# Nanobody design against 2-heptaprenyl-1,4-naphthoquinone methyltransferase

The target was 2-heptaprenyl-1,4-naphthoquinone methyltransferase from Eubacteriales, possibly a single domain of it. Its binding site was a largely hydrophobic surface of strands bordered by loops. All structures and binding effects here came from computer prediction, not laboratory measurement.

Target sequence: MIFNIVNHLVKGSTDNIPLSDDSIDIVLASLILHEVQPLSRTMRQINRVLKENGQLLCLEYEKSEGAMDGPPLHIRVPSSVMEQELEKAGLNVTQKVFFRDNLYVITAKK

Starting nanobody sequence: QVQLQESGGGLVQAGGSLRLSCAASGSLNDSNTMGWYRQAPGKQREFVAISLLGITIYAGSVKGRFTISRDNAKNTVYLQMNSLEPEDTAVYYCNVFLGSGPYWGQGTQVTVSA

Co-folded model of the target and the binder:
């Protein structure tokens, strides 16, 4: 799994991100968070590596019928669940926006 | 494969404005993240602004002063920089993220004099 991090491209497990605490300005998680389990562990790692006021941008497919592209419906994470998991991990959701093709973007701040 | 070319940097007095451009060659779409980053001497490269699907995110230090915009027909991203301060002095890099990883331009120098 590859994170897109402002200062670094990181390859590795989301269960243990090989970066220091409070070191990263922004994490981009594009079409990847539906592949991790448990999501809560990955979210805690993301929160750990973000600086204070650091940000996460998450792009995923909504769990709804009608999308022709993207992962199988059963592994998709509903936007409401993603929002709950971010808040449980200590990240404050700042935007939730829906787009064509059942895409959603959630942004969050540490 | 993408090649990026920044332009528009230069020397400006504090309070002034500059507009940076970054032209991308290759196939991009509006679901690819494009952005601006900067690196001052002796510091790590830091986030300035990104654009994805019309959503914009700014670093706190530039919010309200800088505006990212995008012309998908030209595969070009812009950074309008207003109310420039000496602390904005840096090499500014354009970036795009594709599935194969990030691509960076060569950078353009911005120098803000007191």
């Amino acid at each position: 799994m590859i994170f897109n991090i402002v200062n670094h491209l990181v390859k590795g497990s989301t269960d243990n991100i090989p970066l220091s605490d409070d070191s990263i300005d922004i994490v981009l998680a594009s079409l990847i968070l539906h592949e991790v389990q448990p999501l809560s562990r990955t979210m805690r790692q993301i929160n750990r590596v973000l600086k204070e006021n650091g940000q996460l941008l998450c792009l995923e497919y909504e769990k709804s019928e009608g999308a022709m592209d993207g992962p199988p419906l059963h592994i998709r994470v509903p936007s409401s669940v993603m929002e709950q998991e971010l808040e449980k991990a200590g990240l404050n959701v700042t935007q939730k926006v829906f787009f064509r093709d059942n895409l959603y973007v959630i942004t969050a701040k540490k | 494969q993408v090649q990026l070319q920044e332009s528009g940097g230069g020397l400006v007095q504090a309070g002034g404005s500059l507009r940076l451009s970054c032209a991308a060659s290759g196939s991009l779409n509006d679901s690819n993240t494009m952005g601006w980053y900067r690196q001052a001497p002796g510091k790590q490269r830091e986030f300035v602004a990104i654009s994805l699907l019309g959503i914009t995110i700014y670093a706190g230090s530039v919010k309200g002063r800088f505006t990212i915009s995008r012309d998908n027909a030209k595969n070009t991203v812009y950074l309008q920089m207003n109310s420039l301060e000496p602390e904005d002095t840096a090499v500014y890099y354009c970036n795009v993220f594709l599935g194969s990883g990030p691509y960076w331009g060569q950078g353009t120098q911005v120098t803000v004099s007191a």

Residues are numbered sequentially along each chain, not by an antibody scheme. Initially, the nanobody's CDR2 loop lay across target residues including Ile26, Leu57 and Phe99, its CDR3 met target Asn4, Leu9 and Leu28, and its Asp30 formed a salt bridge with target Arg100. Every swap was made in the nanobody, starting from the incumbent, the best design so far.

## Trial 1

Swapping threonine 33 to tyrosine and isoleucine 55 to leucine was predicted to destabilize the complex. Thr33 in CDR1 had grazed target Leu28, while Ile55 in CDR2 had rested on target Val97, Phe99 and Val105. The variant had no reliable docked position, and neither swap could be blamed individually.

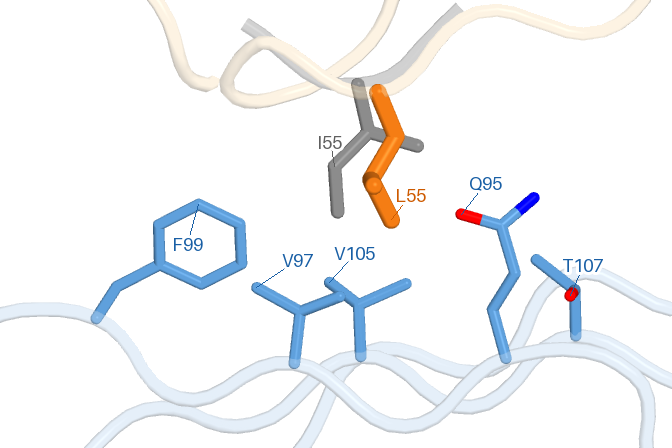
Isoleucine 55 to leucine near target Val97, Phe99 and Val105, with the old side chain gray, the new one orange and target residues blue. Throughout, dashed lines are the polar contacts of just the one model drawn; the text goes by what most predictions agree on, which may be fewer bonds.

## Trial 2

Threonine 33 to glutamine underperformed in silico. Again the nanobody could not be placed with confidence, suggesting that a longer polar side chain fitted poorly beside target Leu28.

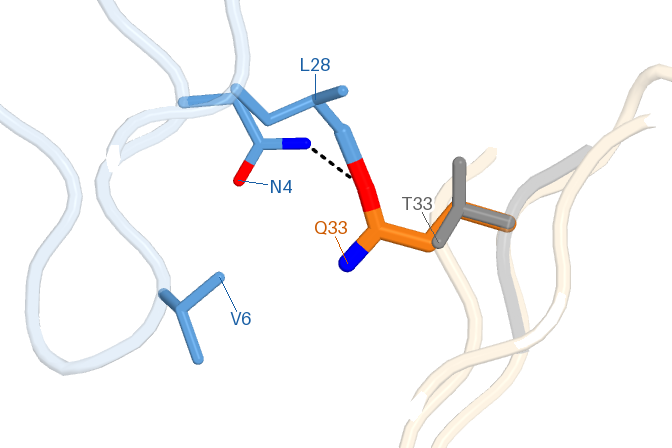
Threonine 33 to glutamine near target Asn4, Val6 and Leu28.

## Trial 3

Serine 31 to leucine outperformed the incumbent by a wide margin in silico and was kept. This CDR1 serine had lacked any stable contact, whereas leucine brushed target Leu59, Arg100 and Leu103. The nanobody also shifted, and its framework Phe47 gained contact with target Asp25. Such light touches seem too small to explain the gain alone, so the new seating may have contributed.

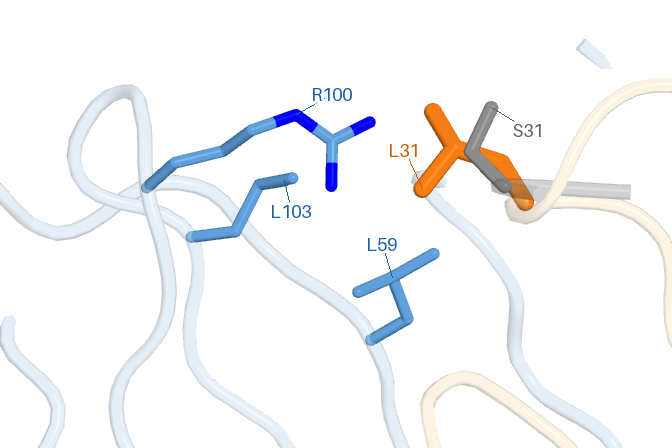
Serine 31 to leucine near target Leu59, Arg100 and Leu103.

## Trial 4

Isoleucine 55 to valine with threonine 56 to alanine matched the incumbent in silico and was not kept. Val55 retained target Val97 and Phe99 and added Val105. Ala56 made a backbone hydrogen bond to target Gln95, which Thr56 had only skimmed. Nanobody Phe47 lost its packing against target Asp25, perhaps offsetting these gains.

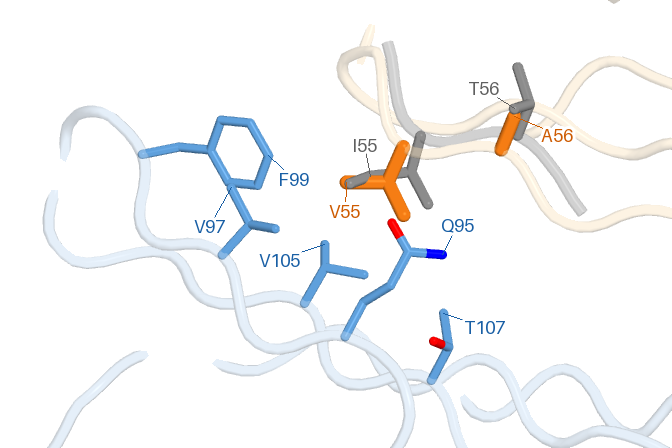
Isoleucine 55 to valine and threonine 56 to alanine near target Gln95, Val97, Phe99 and Val105.

## Trial 5

Isoleucine 55 to valine with proline 102 to leucine was predicted to stabilize the complex, and both were carried forward. Val55 traded target Phe99 for Val105. In CDR3, Leu102 reached target Asn4 and Leu9, where proline had no lasting contact. Nanobody Thr56 gained a backbone hydrogen bond to target Gln95, and Phe97 met target Ser30. Leucine's hydrophobic reach plausibly helped, though it was not tested alone.

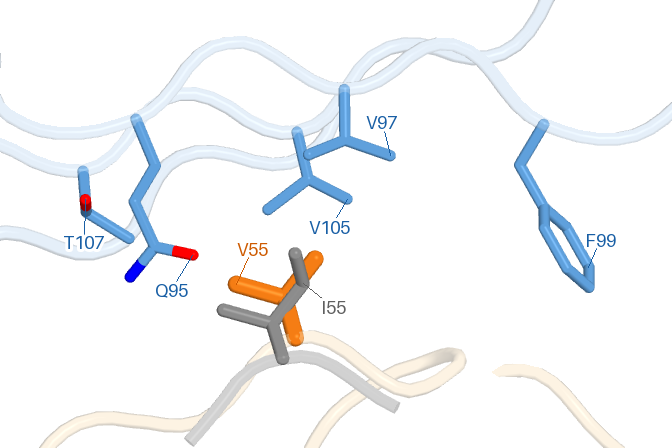
Isoleucine 55 to valine near target Val97, Phe99 and Val105.

## Trial 6

Isoleucine 57 to valine with glycine 101 to glutamine outperformed the incumbent in silico and replaced it. Val57 in CDR2 kept target Gln55 and Thr107 but released target Leu57. Gln101 in CDR3 lightly touched target Leu9, unlike glycine, while nanobody Ile50 lost target Leu28. These contacts did not readily explain the gain.

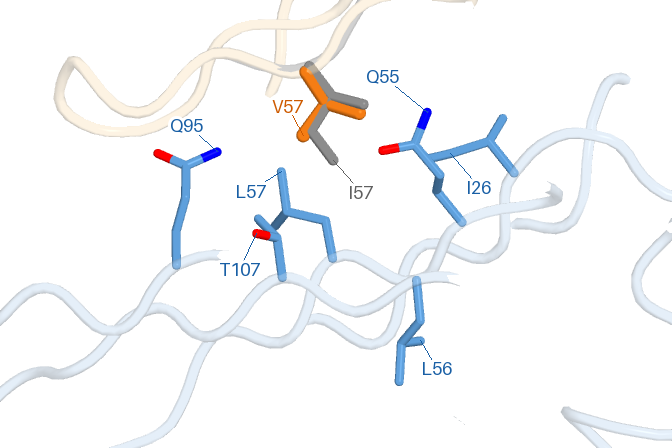
Isoleucine 57 to valine near target Ile26, Gln55, Leu57 and Thr107.

## Trial 7

Threonine 33 to arginine was predicted to destabilize the complex severely. Both side chains lay against target Leu28, but nanobody Phe97 now lost that residue, Ile50 lost target Leu57, and Phe47 lost its backbone hydrogen bond to target Asp25. Although Leu53 gained target Leu59, the long, charged arginine probably disturbed the surrounding fit.

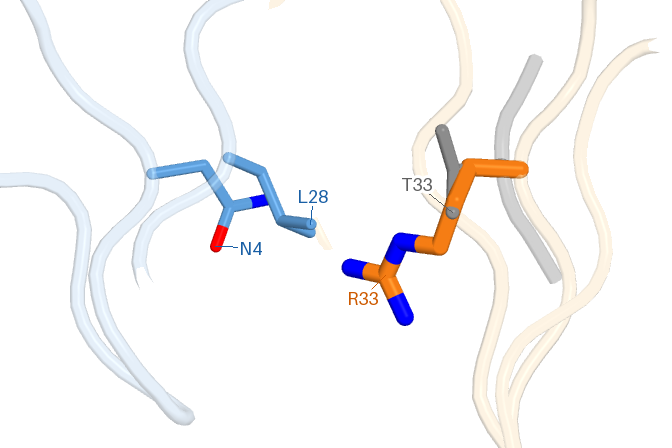
Threonine 33 to arginine near target Asn4 and Leu28.

## Trial 8

Aspartate 30 to glutamate with glycine 54 to glutamate left predicted stability about level, and the incumbent stayed. Glu30 preserved the salt bridge to target Arg100, and CDR2 position 54 had no persistent contact before or after. Nanobody Ile50 exchanged target Ile26 and Leu57 for Leu28, and Phe97 lost target Leu9, at no evident net cost.

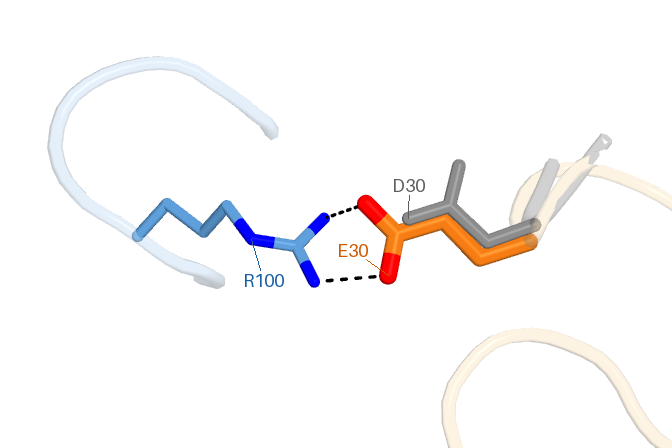
Aspartate 30 to glutamate near target Arg100.

## Trial 9

Glycine 54 to glutamate with threonine 56 to asparagine tied in silico and was set aside. Glu54 again found no partner. Asn56 kept the hydrogen bond to target Gln95, as expected of a bond made through the backbone.

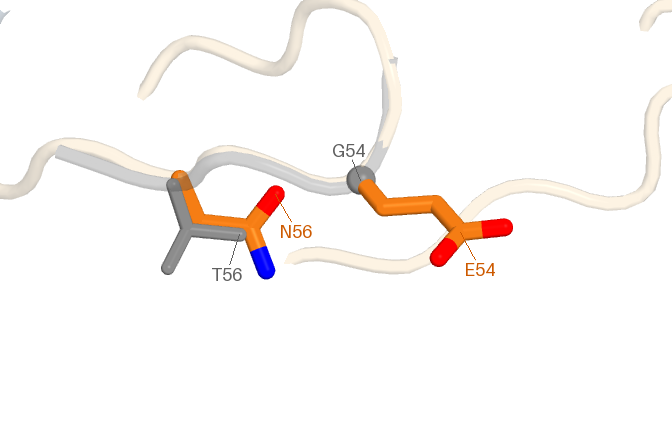
Threonine 56 to asparagine and glycine 54 to glutamate, with no target residue near enough to draw.

## Trial 10

Aspartate 30 to glutamate with phenylalanine 97 to valine made little difference in silico and was not adopted. This time Glu30 gave up the bridge to target Arg100 and approached the like-charged target Asp101. Val97 in CDR3 held target Asn4 and Leu28 but lost Leu9 and Ser30. Apparently neither the bridge nor the aromatic ring was essential.

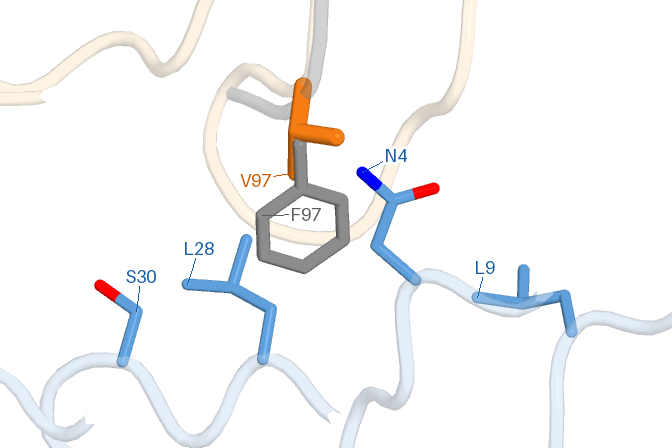
Phenylalanine 97 to valine near target Asn4, Leu9, Leu28 and Ser30.

## Trial 11

Leucine 52 to tyrosine with leucine 102 to proline underperformed heavily in silico. Tyr52 in CDR2 retained target Leu57 and Leu59 and added a hydrogen bond to target Ser30, but Pro102 no longer held target Leu9. Nanobody Phe47 lost its bond to target Asp25, Ile50 lost target Leu57, and Phe97 lost target Leu9. These losses apparently outweighed the new bond and a new contact between Leu53 and target Val105.

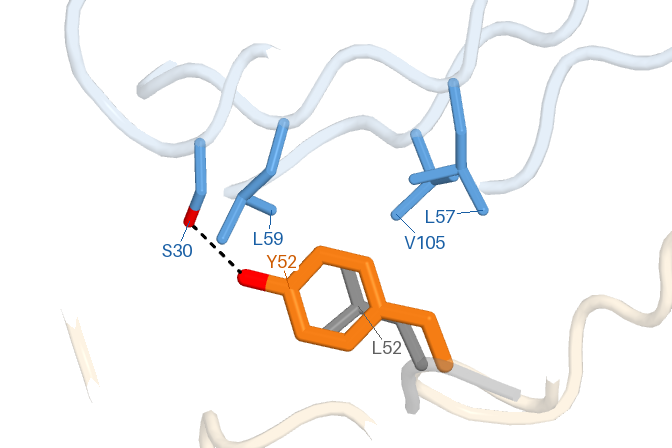
Leucine 52 to tyrosine near target Ser30, Leu57, Leu59 and Val105.

## Trial 12

A large predicted destabilization followed swapping leucine 52 to phenylalanine and leucine 102 to isoleucine. Phe52 added target Val105 to Leu57 and Leu59, and Ile102 kept target Leu9, but nanobody Ile50 again lost target Leu57. An aromatic ring at 52 may crowd this patch, although neither ring was tried alone.

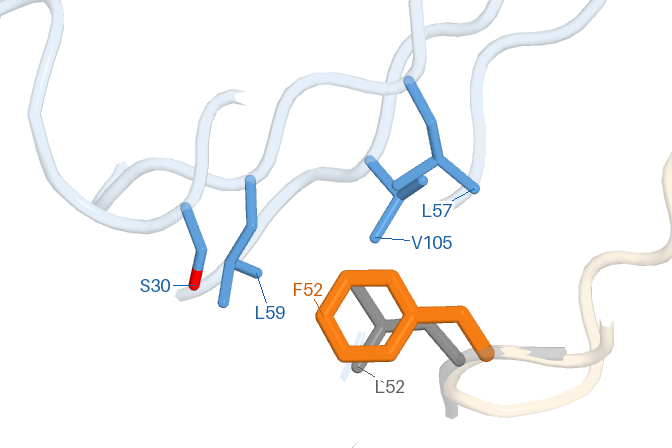
Leucine 52 to phenylalanine near target Leu57, Leu59 and Val105.

## Trial 13

With aspartate 30 to tyrosine and tyrosine 58 to histidine, predicted stability was essentially unchanged, so the incumbent remained. Tyr30 replaced the salt bridge with a hydrogen bond to target Asp101 and packing on target Leu103, possibly an even trade. His58 in CDR2 preserved the backbone hydrogen bond to target Gln55.

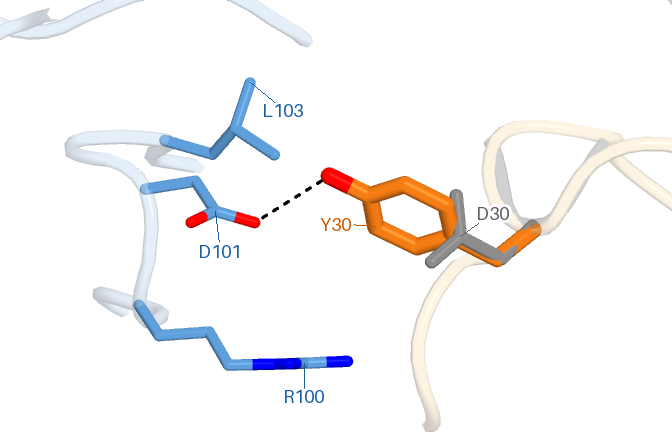
Aspartate 30 to tyrosine near target Arg100, Asp101 and Leu103.

## Trial 14

Valine 57 to isoleucine with leucine 102 to proline underperformed in silico. Ile57 added target Ile26 and Leu57, while Pro102 relinquished target Leu9. Nanobody Phe47, Ile50 and Phe97 suffered the same losses as in trial 11, hinting that the shared proline loosened the wider interface.

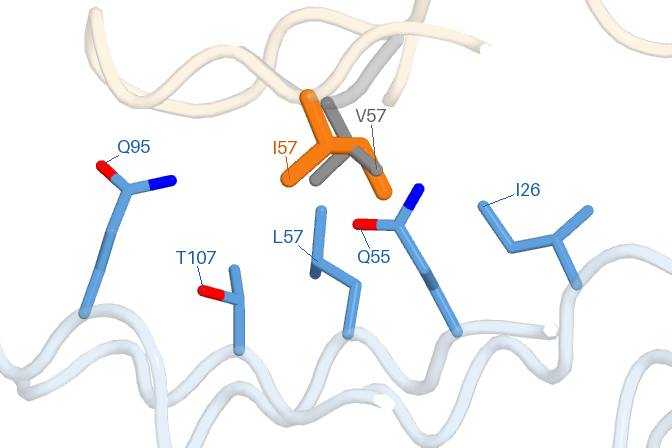
Valine 57 to isoleucine near target Ile26, Gln55, Leu57 and Thr107.

## Trial 15

Aspartate 30 to alanine with valine 57 to aspartate was predicted to destabilize the complex greatly. Asp30 had paired with target Arg100 and Val57 had rested on target Gln55 and Thr107, but the variant yielded no dependable binding arrangement. Since losing the bridge had been tolerated before, burying a charge at 57 was the likelier, though unproven, cause.

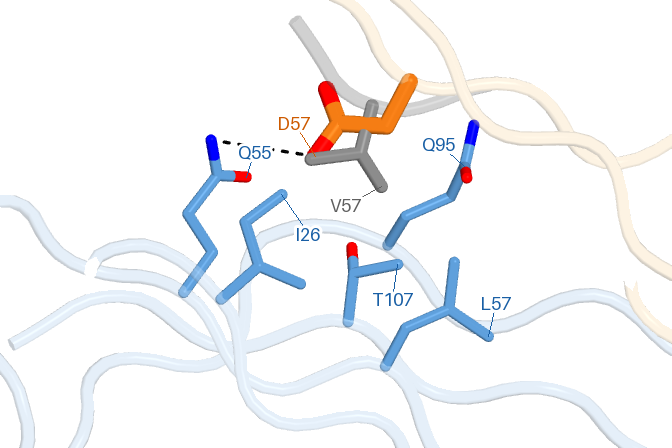
Valine 57 to aspartate near target Ile26, Gln55, Leu57 and Thr107.

## Trial 16

Isoleucine 50 to lysine with tyrosine 58 to histidine underperformed in silico. Lys50 in CDR2 still lay on target Ile26 and Leu57, and His58 kept its backbone bond. Nanobody Val57 lost target Gln55, while Leu52 gained target Val105. Histidine had been tolerated in trial 13, so a charge against hydrophobic residues was the more plausible problem.

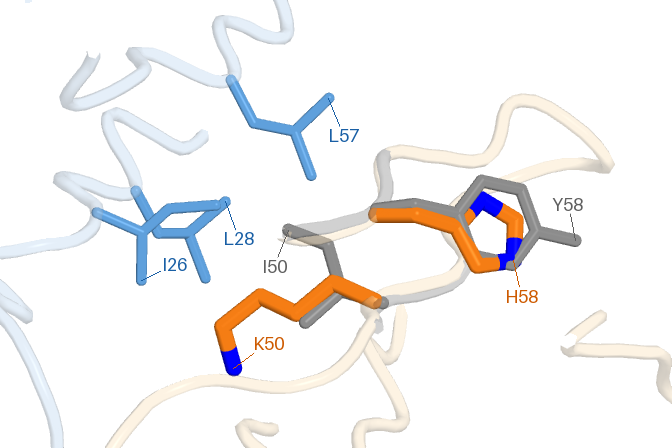
Isoleucine 50 to lysine and tyrosine 58 to histidine near target Ile26, Leu28 and Leu57.

## Trial 17

Swapping isoleucine 50 to tryptophan and threonine 56 to lysine was predicted to destabilize the complex. Trp50 kept target Ile26 but exchanged Leu57 for Val6 and Leu28, and Lys56 retained the backbone bond to target Gln95. Nanobody Leu52 gained target Val105, but Thr33 lost target Leu28 and Phe97 lost target Leu9. The bulky ring may have displaced its neighbors.

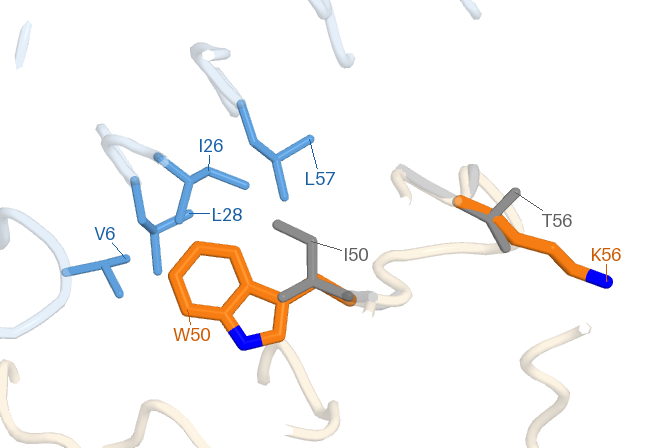
Isoleucine 50 to tryptophan and threonine 56 to lysine near target Val6, Ile26, Leu28 and Leu57.

## Trial 18

Threonine 33 to leucine underperformed sharply in silico. Leucine contacted target Leu28 as threonine had, but nanobody Phe97 lost its hold there. Polar, charged and hydrophobic replacements had now all fared worse, and all were larger than threonine, pointing to limited room.

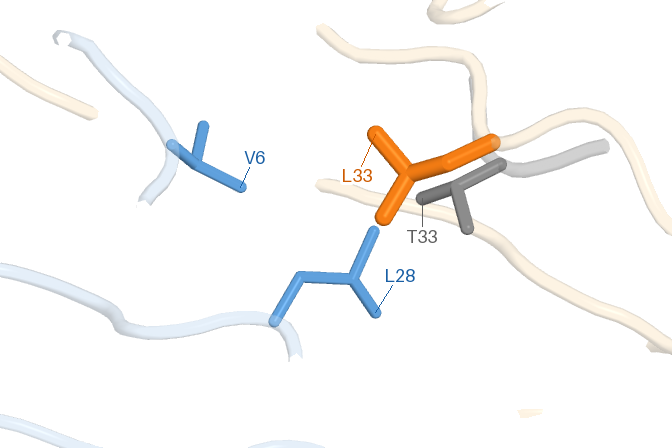
Threonine 33 to leucine near target Val6 and Leu28.

## The resulting design

The best design came from trial 6 and carried Leu31, Val55, Val57, Gln101 and Leu102. It far outperformed the starting nanobody in silico, with a confidently modelled interface.

Final nanobody sequence: QVQLQESGGGLVQAGGSLRLSCAASGSLNDLNTMGWYRQAPGKQREFVAISLLGVTVYAGSVKGRFTISRDNAKNTVYLQMNSLEPEDTAVYYCNVFLGSQLYWGQGTQVTVSA

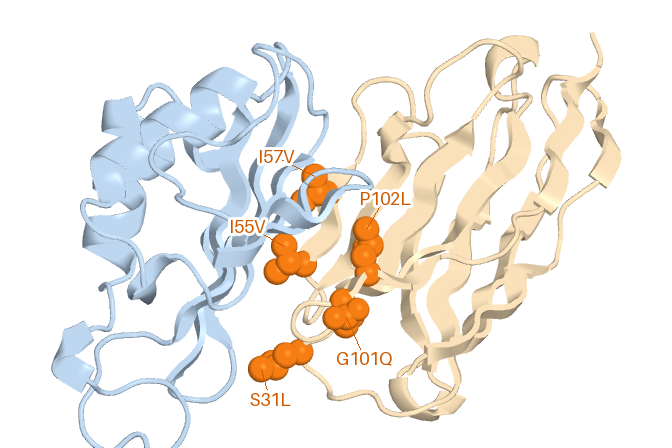
The whole final complex, with the target pale blue, the nanobody pale orange and side chains that differ from the start as orange spheres.

## What the target wants from a binder

The predictions favored moderately sized aliphatic side chains across the target's strands: nanobody Ile50 on target Ile26 and Leu57, Leu52 on target Leu57 and Leu59, Leu53 on target Phe99, Val55 on target Val97, Phe99 and Val105, and Val57 on target Gln55 and Thr107. They also favored leucine at 31, a small threonine at 33 beside target Leu28, and leucine at 102 against target Leu9. Framework Tyr37, Phe47 and Trp104 met target Val6, Asp25 and Asn7, respectively.

Nanobody positions 56 and 58 bonded to target Gln95 and Gln55 through the backbone and accepted different side chains. Positions 30 and 54 also tolerated change, and position 97, on target Asn4 and Leu28, accepted either phenylalanine or valine.

The predictions most clearly disfavored enlarging position 33. On evidence from paired swaps, they also argued against charges at 50 or 57, aromatic rings at 50 or 52, and proline at 102.